# Fitting a minibinder to an ASCH domain

How can a small protein hold a surface that mixes arginines, aromatic rings, prolines and exposed backbone? Charged and polar groups need partners when they give up water, while the rings beside them invite nonpolar contact. That was the problem posed by our target, an ASCH domain-containing protein from Microbacteriaceae. Every structure and binding outcome here was computed, not measured.

The target sequence: MTSILLSVRPAFAHALLAGTKTVEVRRRFPDVATPATIYVYSSTPDRAVLGTIELEGIDRPLASSVWDLYRHEIQIHRQPLEEYLENVNDAAILRVRSPIRWPKAVPLALLRSEIGLEPPQSFRYVDSAREELLRLCANGVTSTTLSALTAAG

The starting binder, 88 residues long: MKKKKIDLSGLFLPKGSTKEEAIKVIQKFFKKKYGVDVKEEDIEIEEREDGMADIVVYAKGFKNVDDFLIPEDEFDELQKQLDKLSKQ

Backbone model:
């Protein structure tokens, strides 16, 4: 299964993980195989991976049609949306479902020290090794906690 | 000061362009925007079949305290410069 790490501004990241925003708009996005797991990195000031959403599909409407088609799902005002899509002919609409907000976010410090990932400017594919480390961190399993469990056991 | 890992992933490389051409565009961007000379060996590019590239730059002169996310308009300009490589 394909997994990506997606950088999102905090207000939109929170809306995606709350399930009130069910589409994410990008001016350019590749044909990612679906379904895919999206790890949502919420940028400054959050600076953390907050949880996951599932990418169910990608629509590619004309940029001029995005407001009329997605205004109820996109959770962005018309003017900023039209400004964002200025100068592109087509938009990429990432349709998402099944948001999971983790009880404990994985902060930037752990992303760097335990997983070896830097937040991508936009998004990146995540290989299975890094994804496993990220999932372990989300569940409270780090190099420090593994050392403590080994010593106790 | 140690080199900071900067992840520029989410950029697209046009068909027919080379990694060497993309590296030069990225070097020019860092020189123009930040006054920083980035060596070719400090730019890692993994190109995908869908045209998206995973791109990492190691550069000095940046703090590692916060996420390094360049302004969206500057990231768009970098993508525009890369798109020009398709016009051979």
């Amino acid at each position: 299964m394909t997994s990506i790490l997606l950088s999102v501004r905090p207000a939109f990241a929170h809306a995606l993980l709350a399930g009130t925003k069910t589409v994410e708009v990008r001016r350019r996005f590749p044909d990612v195989a679906t379904p895919a797991t999206i790890y949502v990195y919420s940028s400054t000031p959050d600076r953390a991976v907050l949880g996951t959403i599932e990418l169910e599909g990608i629509d590619r409407p004309l940029a001029s049609s995005v407001w009329d088609l997605y205004r109820h799902e996109i959770q962005i005002h018309r003017q900023p949306l039209e400004e964002y899509l200025e100068n592109v002919n087509d938009a990429a609409i990432l349709r998402v479902r099944s948001p999971i907000r983790w009880p404990k976010a994985v902060p930037l410090a752990l992303l760097r020290s335990e997983i070896g990932l830097e937040p991508p400017q936009s998004f990146r594919y995540v290989d299975s090794a890094r994804e496993e480390l990220l999932r372990l961190c989300a569940n409270g399993v780090t190099s420090t906690t593994l050392s403590a469990l080994t010593a106790a056991g | 000061m140690k080199k900071k890992k900067i992840d520029l992933s989410g950029l697209f490389l046009p068909k027919g362009s080379t990694k060497e051409e993309a590296i030069k565009v990225i070097q020019k961007f860092f020189k123009k925007k930040y006054g920083v000379d980035v060596k070719e060996e400090d730019i890692e590019i993994e190109e995908r079949e869908d045209g998206m590239a995973d791109i990492v730059v190691y550069a000095k002169g940046f703090k590692n305290v916060d996420d390094f996310l360049i302004p969206e308009d500057e990231f768009d300009e970098l993508q525009k410069q890369l798109d020009k490589l398709s016009k051979q």

In the starting model, binder D7, S9 and G10 paired backbones with target Q121, S122 and F123, and binder carboxylates met target R27, R28, R47 and R124. Each variant was made by mutating the best binder so far, which we call the incumbent.

## G10I+D83W

G10I+D83W underperformed the starting design in predicted binding. I10 kept glycine's backbone hydrogen bond with target F123 and added packing against F123 and Y125, but binder S9 lost its pairing with target S122. W83 gave up the salt bridge to target R28, which binder D76 picked up. Either mutation could have been responsible.

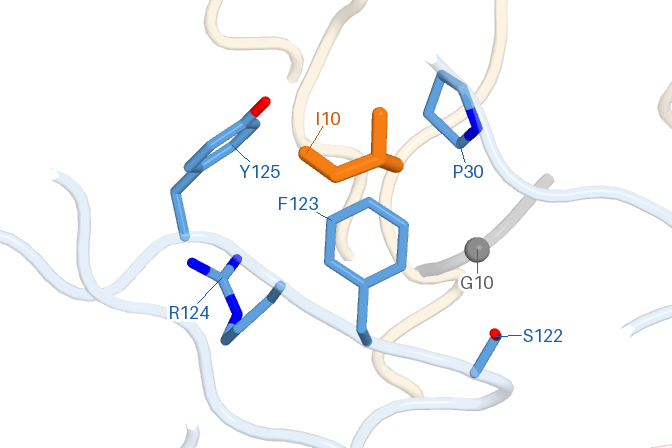
G10I, with the old residue gray, the new one orange, and target P30 and S122 through Y125 blue. Each close-up shows one of several predicted models, with close polar atoms joined by dashes; the text follows the consensus of the predictions, so the two can differ.

## K5Y+G10I

In the K5Y+G10I variant, predicted recognition of the target was far poorer than in the incumbent. Tyrosine moved position 5's hydrogen bond from the backbone of target G116 to that of E118. I10 touched target F123 but no longer paired with its backbone, suggesting that a branched side chain fitted awkwardly, although K5Y may have contributed.

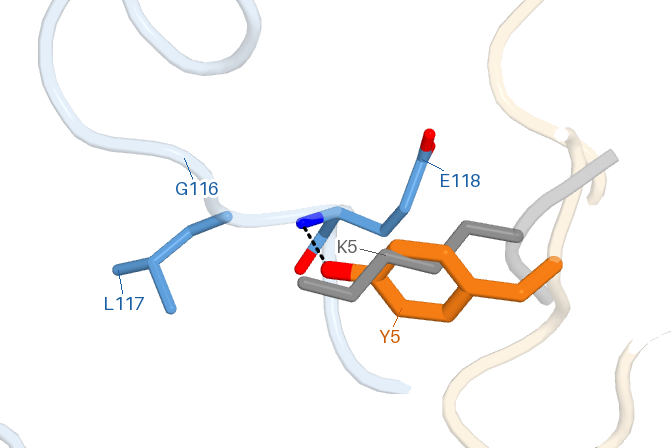
K5Y beside target G116, L117 and E118.

## S9I+E72W

When S9I+E72W was modeled, the complex was greatly destabilized. S9 had hydrogen-bonded to target S122 and R124, and E72 had formed a salt bridge with target R27. Losing two arginine partners was a plausible cause, but the variant could not be placed reliably enough to read its contacts.

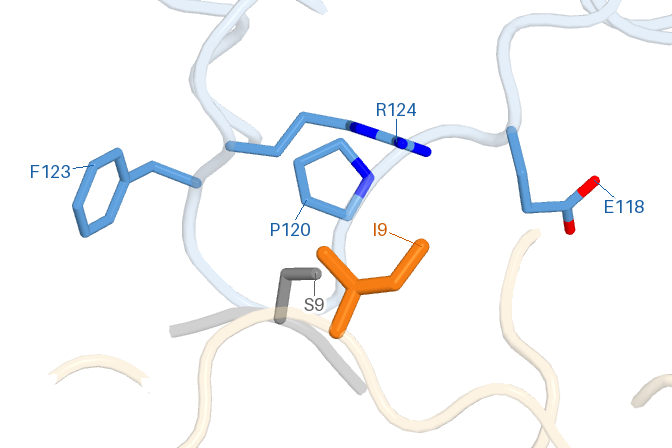
S9I with target E118, P120, F123 and R124.

## L8E

L8E rendered the binder far less potent in the prediction. Leucine and glutamate alike only grazed target Q121, yet the binder shifted: its K5 lost target G116, and its D7 lost target E118 and P120. Perhaps leucine had supported the binder's own loop in a way a charged residue could not.

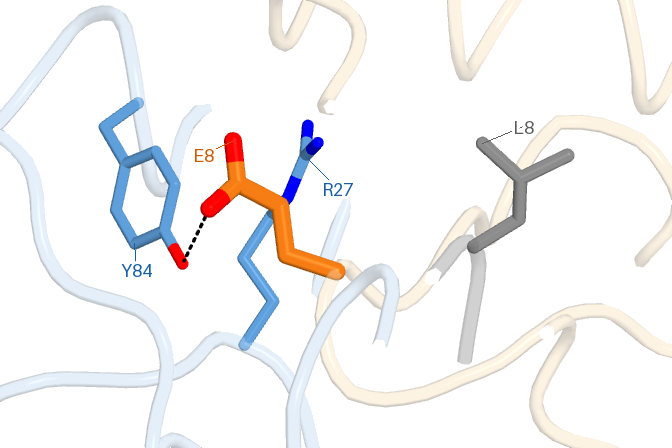
L8E, with the old binder laid onto the new pose and target R27 and Y84 drawn.

## D54G

Computed against the incumbent, D54G was essentially flat for binding. Aspartate had rested against target R124, whereas glycine made no lasting contact. That packing seemed dispensable, and the starting design stayed in place.

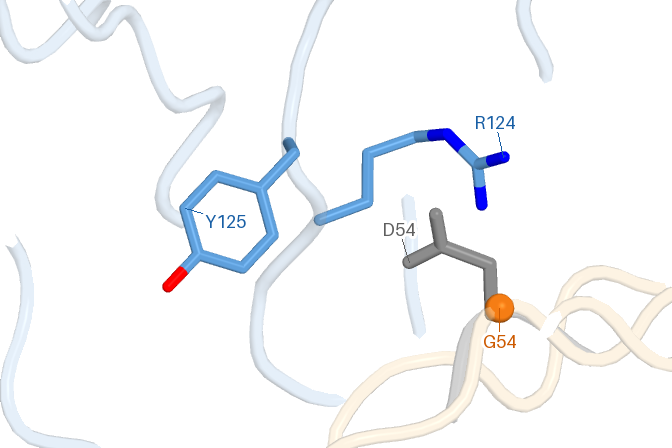
D54G near target R124 and Y125.

## G10S+I70A

G10S+I70A fell far short of the incumbent in predicted binding. S10 touched target S122 and F123, but both it and binder S9 lost their backbone pairing. A70 kept a backbone hydrogen bond to target Q121 without isoleucine's packing. Glycine can adopt conformations that other residues resist, which may explain why even serine accompanied broken pairing.

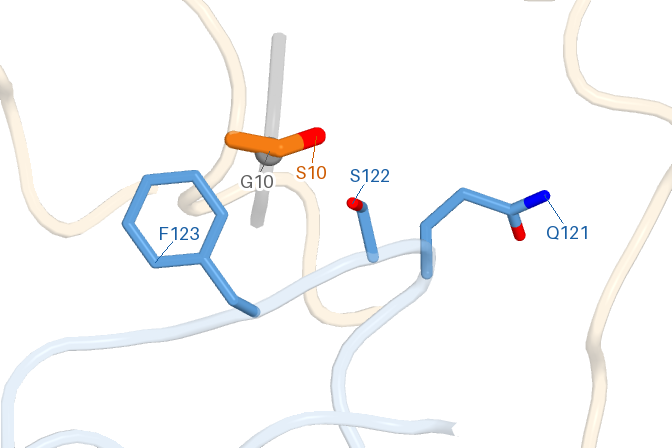
G10S with target Q121, S122 and F123.

## D66Y+D67Y

With D66Y+D67Y, predicted recognition was far poorer. D66 had formed a salt bridge with target R47, and D67 had hydrogen-bonded to target Y41 and T44. Two bulky, neutral rings probably suited this polar patch badly, although the model offered no trustworthy arrangement to confirm it.

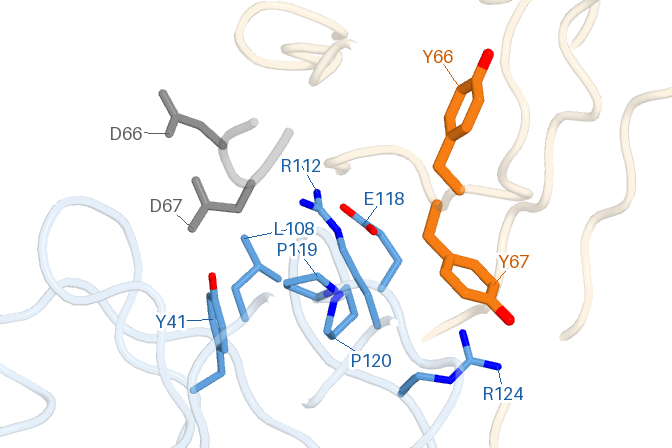
D66Y+D67Y laid onto the earlier design's pose, with target residues including Y41, L108 and R112.

## V65D+I70M

When V65D+I70M was modeled, the complex was stabilized, and this variant became the incumbent. Valine had scarcely reached target R112, while D65 hydrogen-bonded to it through the binder's backbone. M70 kept the backbone bond to target Q121 but lost the packing. An acid near arginine made chemical sense, though neither mutation was tested alone.

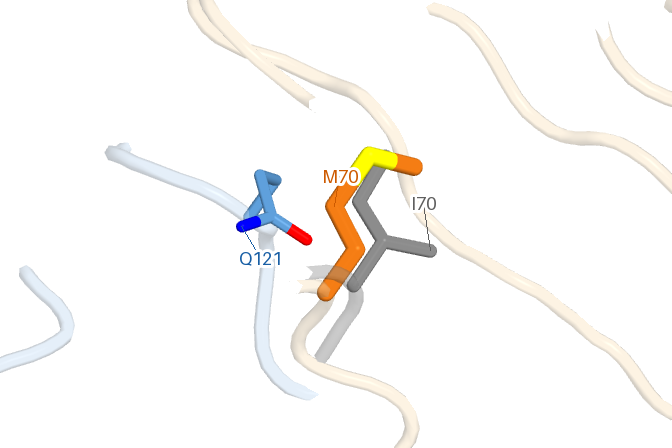
I70M beside target Q121.

## D54N

D54N left the binder's predicted potency about the same, and it was not kept. In this incumbent, D54 both packed against target R124 and formed a salt bridge with it. Asparagine retained only the packing, so the charge appeared to add little.

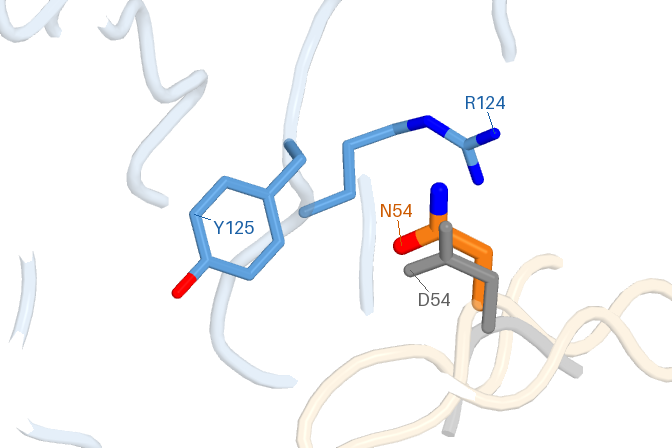
D54N with target R124 and Y125.

## D54A+M70K

The computed outcome of D54A+M70K was negative for binding. A54 lost contact with target R124, and binder S9 stopped packing there too. K70 preserved the backbone bond to target Q121. Since glycine had earlier been tolerated at position 54, lysine's positive charge near an arginine-rich surface was a suspect, but an unproven one.

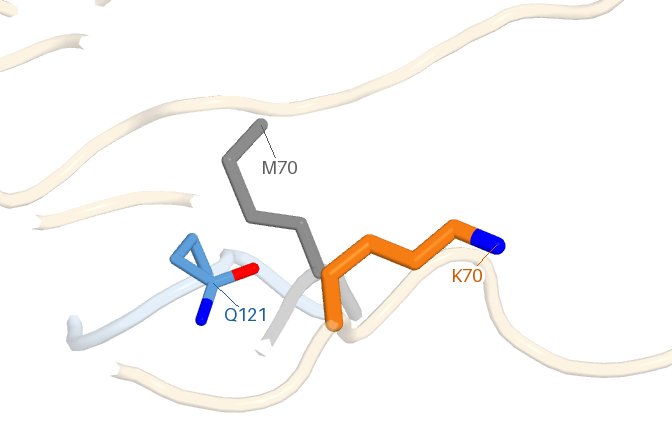
M70K beside target Q121.

## D7E

D7E underperformed the incumbent in modeled binding. Glutamate kept the pairing with target Q121 and the salt bridge to R124, and even added contact with target P119. The contacts did not explain this loss.

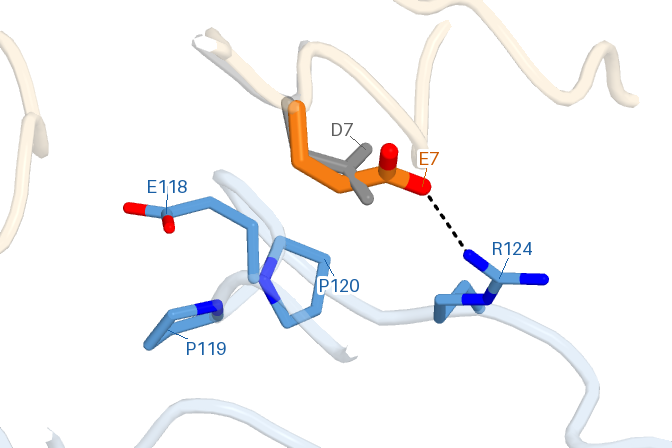
D7E among target E118, P119, P120 and R124.

## R48Y+L69F

In the R48Y+L69F variant, predicted recognition improved, and both mutations were carried forward. Y48 still lay against target Y125 but removed a positive charge near target R124. Where leucine had touched only target Q121, F69 also reached target S7, Y41 and S43. Less repulsion, a ring filling more space, or both could have helped.

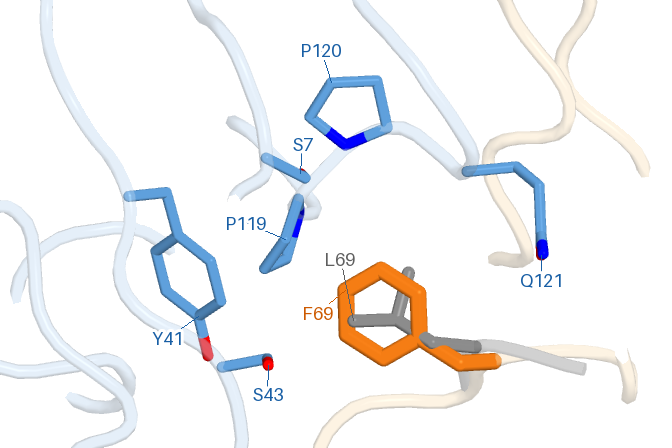
L69F with target S7, Y41, S43 and P119 through Q121.

## D66A

When D66A was modeled, the complex was largely unaffected, and the incumbent stood. Alanine lost the packing and salt bridge with target R47 but kept the backbone hydrogen bond to target R112. Here the main chain apparently mattered more than the acid.

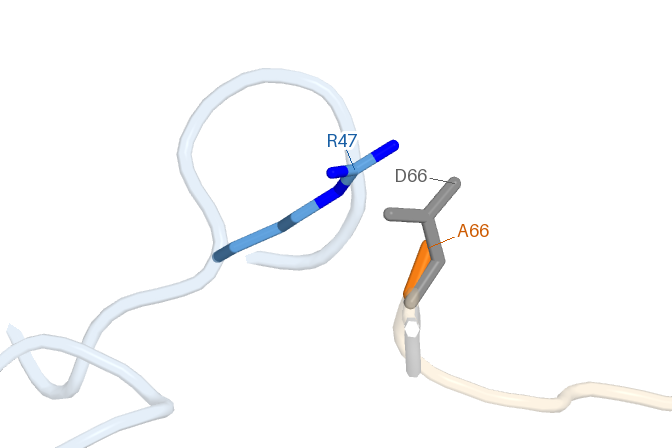
D66A near target R47.

## D7M+D54W

D7M+D54W made the binder less potent in the prediction. M7 preserved aspartate's packing and backbone pairing, while W54 only brushed target R124. Both salt bridges to that arginine disappeared, along with its hydrogen bond from binder S9, which may have left it short of polar partners.

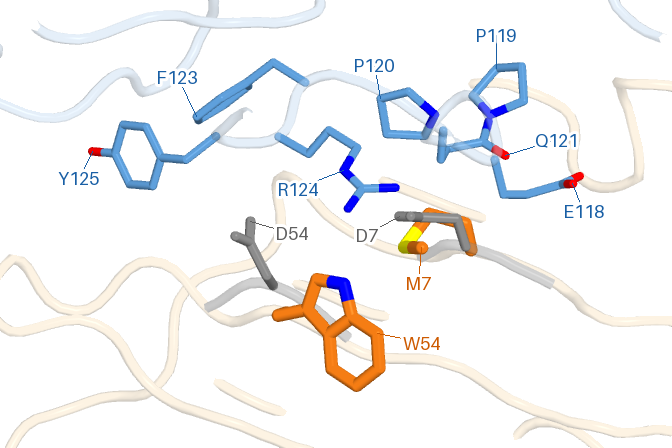
D7M+D54W with target E118 through Q121 and F123 through Y125.

## D54N after R48Y+L69F

Computed on this background, D54N was positive for binding and became the incumbent. Asparagine again gave up the salt bridge and kept the packing with target R124, but now it also hydrogen-bonded to the backbone of target Y125. An amide can donate a hydrogen bond where a carboxylate cannot. That bond, absent in the earlier attempt, may have made the difference, even though binder S9 lost its hydrogen bond to target R124.

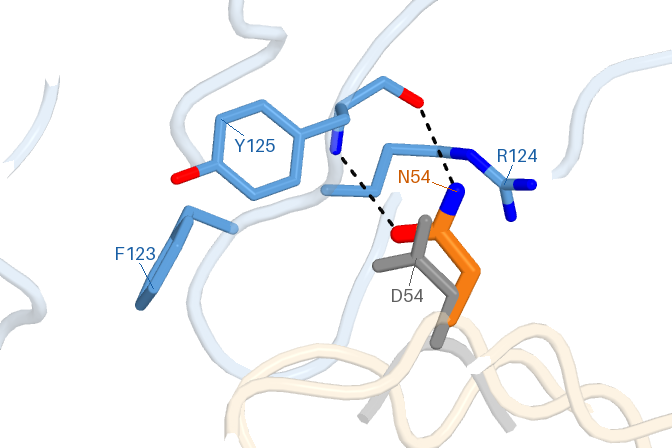
D54N with target F123, R124 and Y125.

## S9M

S9M trailed the incumbent by a wide margin in predicted binding. Methionine spread across target F123, R124 and Y125, but serine's backbone pairing with target S122 vanished, as did that of binder G10 with target F123. The extra packing apparently could not repay those bonds.

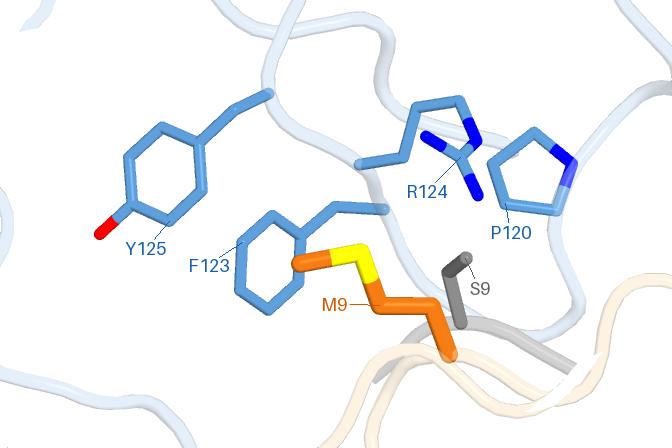
S9M with target P120, F123, R124 and Y125.

## S9N+D76Q

With S9N+D76Q, predicted recognition was far poorer than in the incumbent. N9 kept serine's contacts, but binder G10 lost its pairing and binder N54 let go of target R124 and Y125. Q76 merely touched target R27, where aspartate had formed a salt bridge. Loop distortion and lost charge were both possible causes.

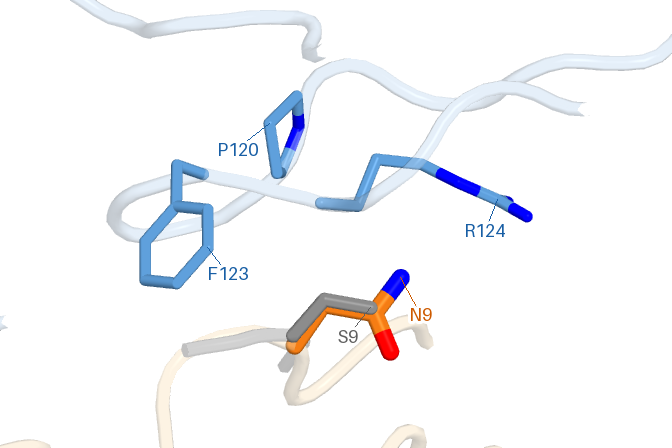
S9N with target P120, F123 and R124.

## What this target wanted

The best design carried R48Y+D54N+V65D+L69F+I70M. It was predicted to bind far better than the start, with a confidently modeled interface.

Its sequence: MKKKKIDLSGLFLPKGSTKEEAIKVIQKFFKKKYGVDVKEEDIEIEEYEDGMANIVVYAKGFKNDDDFFMPEDEFDELQKQLDKLSKQ

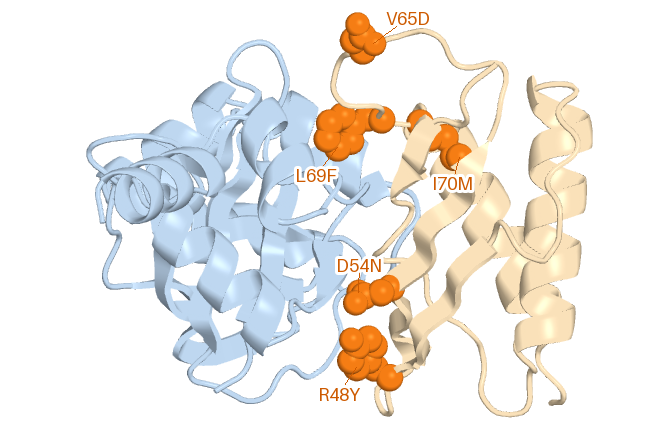
The final complex, with the target pale blue, the binder pale orange, and side chains changed from the start as orange spheres.

So what did the predictions favor? Above all, they favored intact backbone pairing with target Q121 through F123, supplied by binder D7 and the small residues S9 and G10. Every variant altering binder positions 7 through 10 fared worse, although G10 was never mutated alone.

Around that core, they favored aromatic residues at binder positions 48 and 69, tested together, and aspartate at 65 alongside methionine at 70. An amide at 54 helped when it reached the backbone of target Y125. The best design also retained binder D67 against target Y41 and T44, and acids at 72, 76 and 83 facing target R27 and R28, although their individual contributions were never isolated. Binder F12 and M52 supplied untested nonpolar packing around target P30.

Not every salt bridge counted, since those from binder positions 54 and 66 could each be spared. What the predictions discouraged was crowding the paired loop, or replacing several polar partners with bulky side chains, even when that added contact.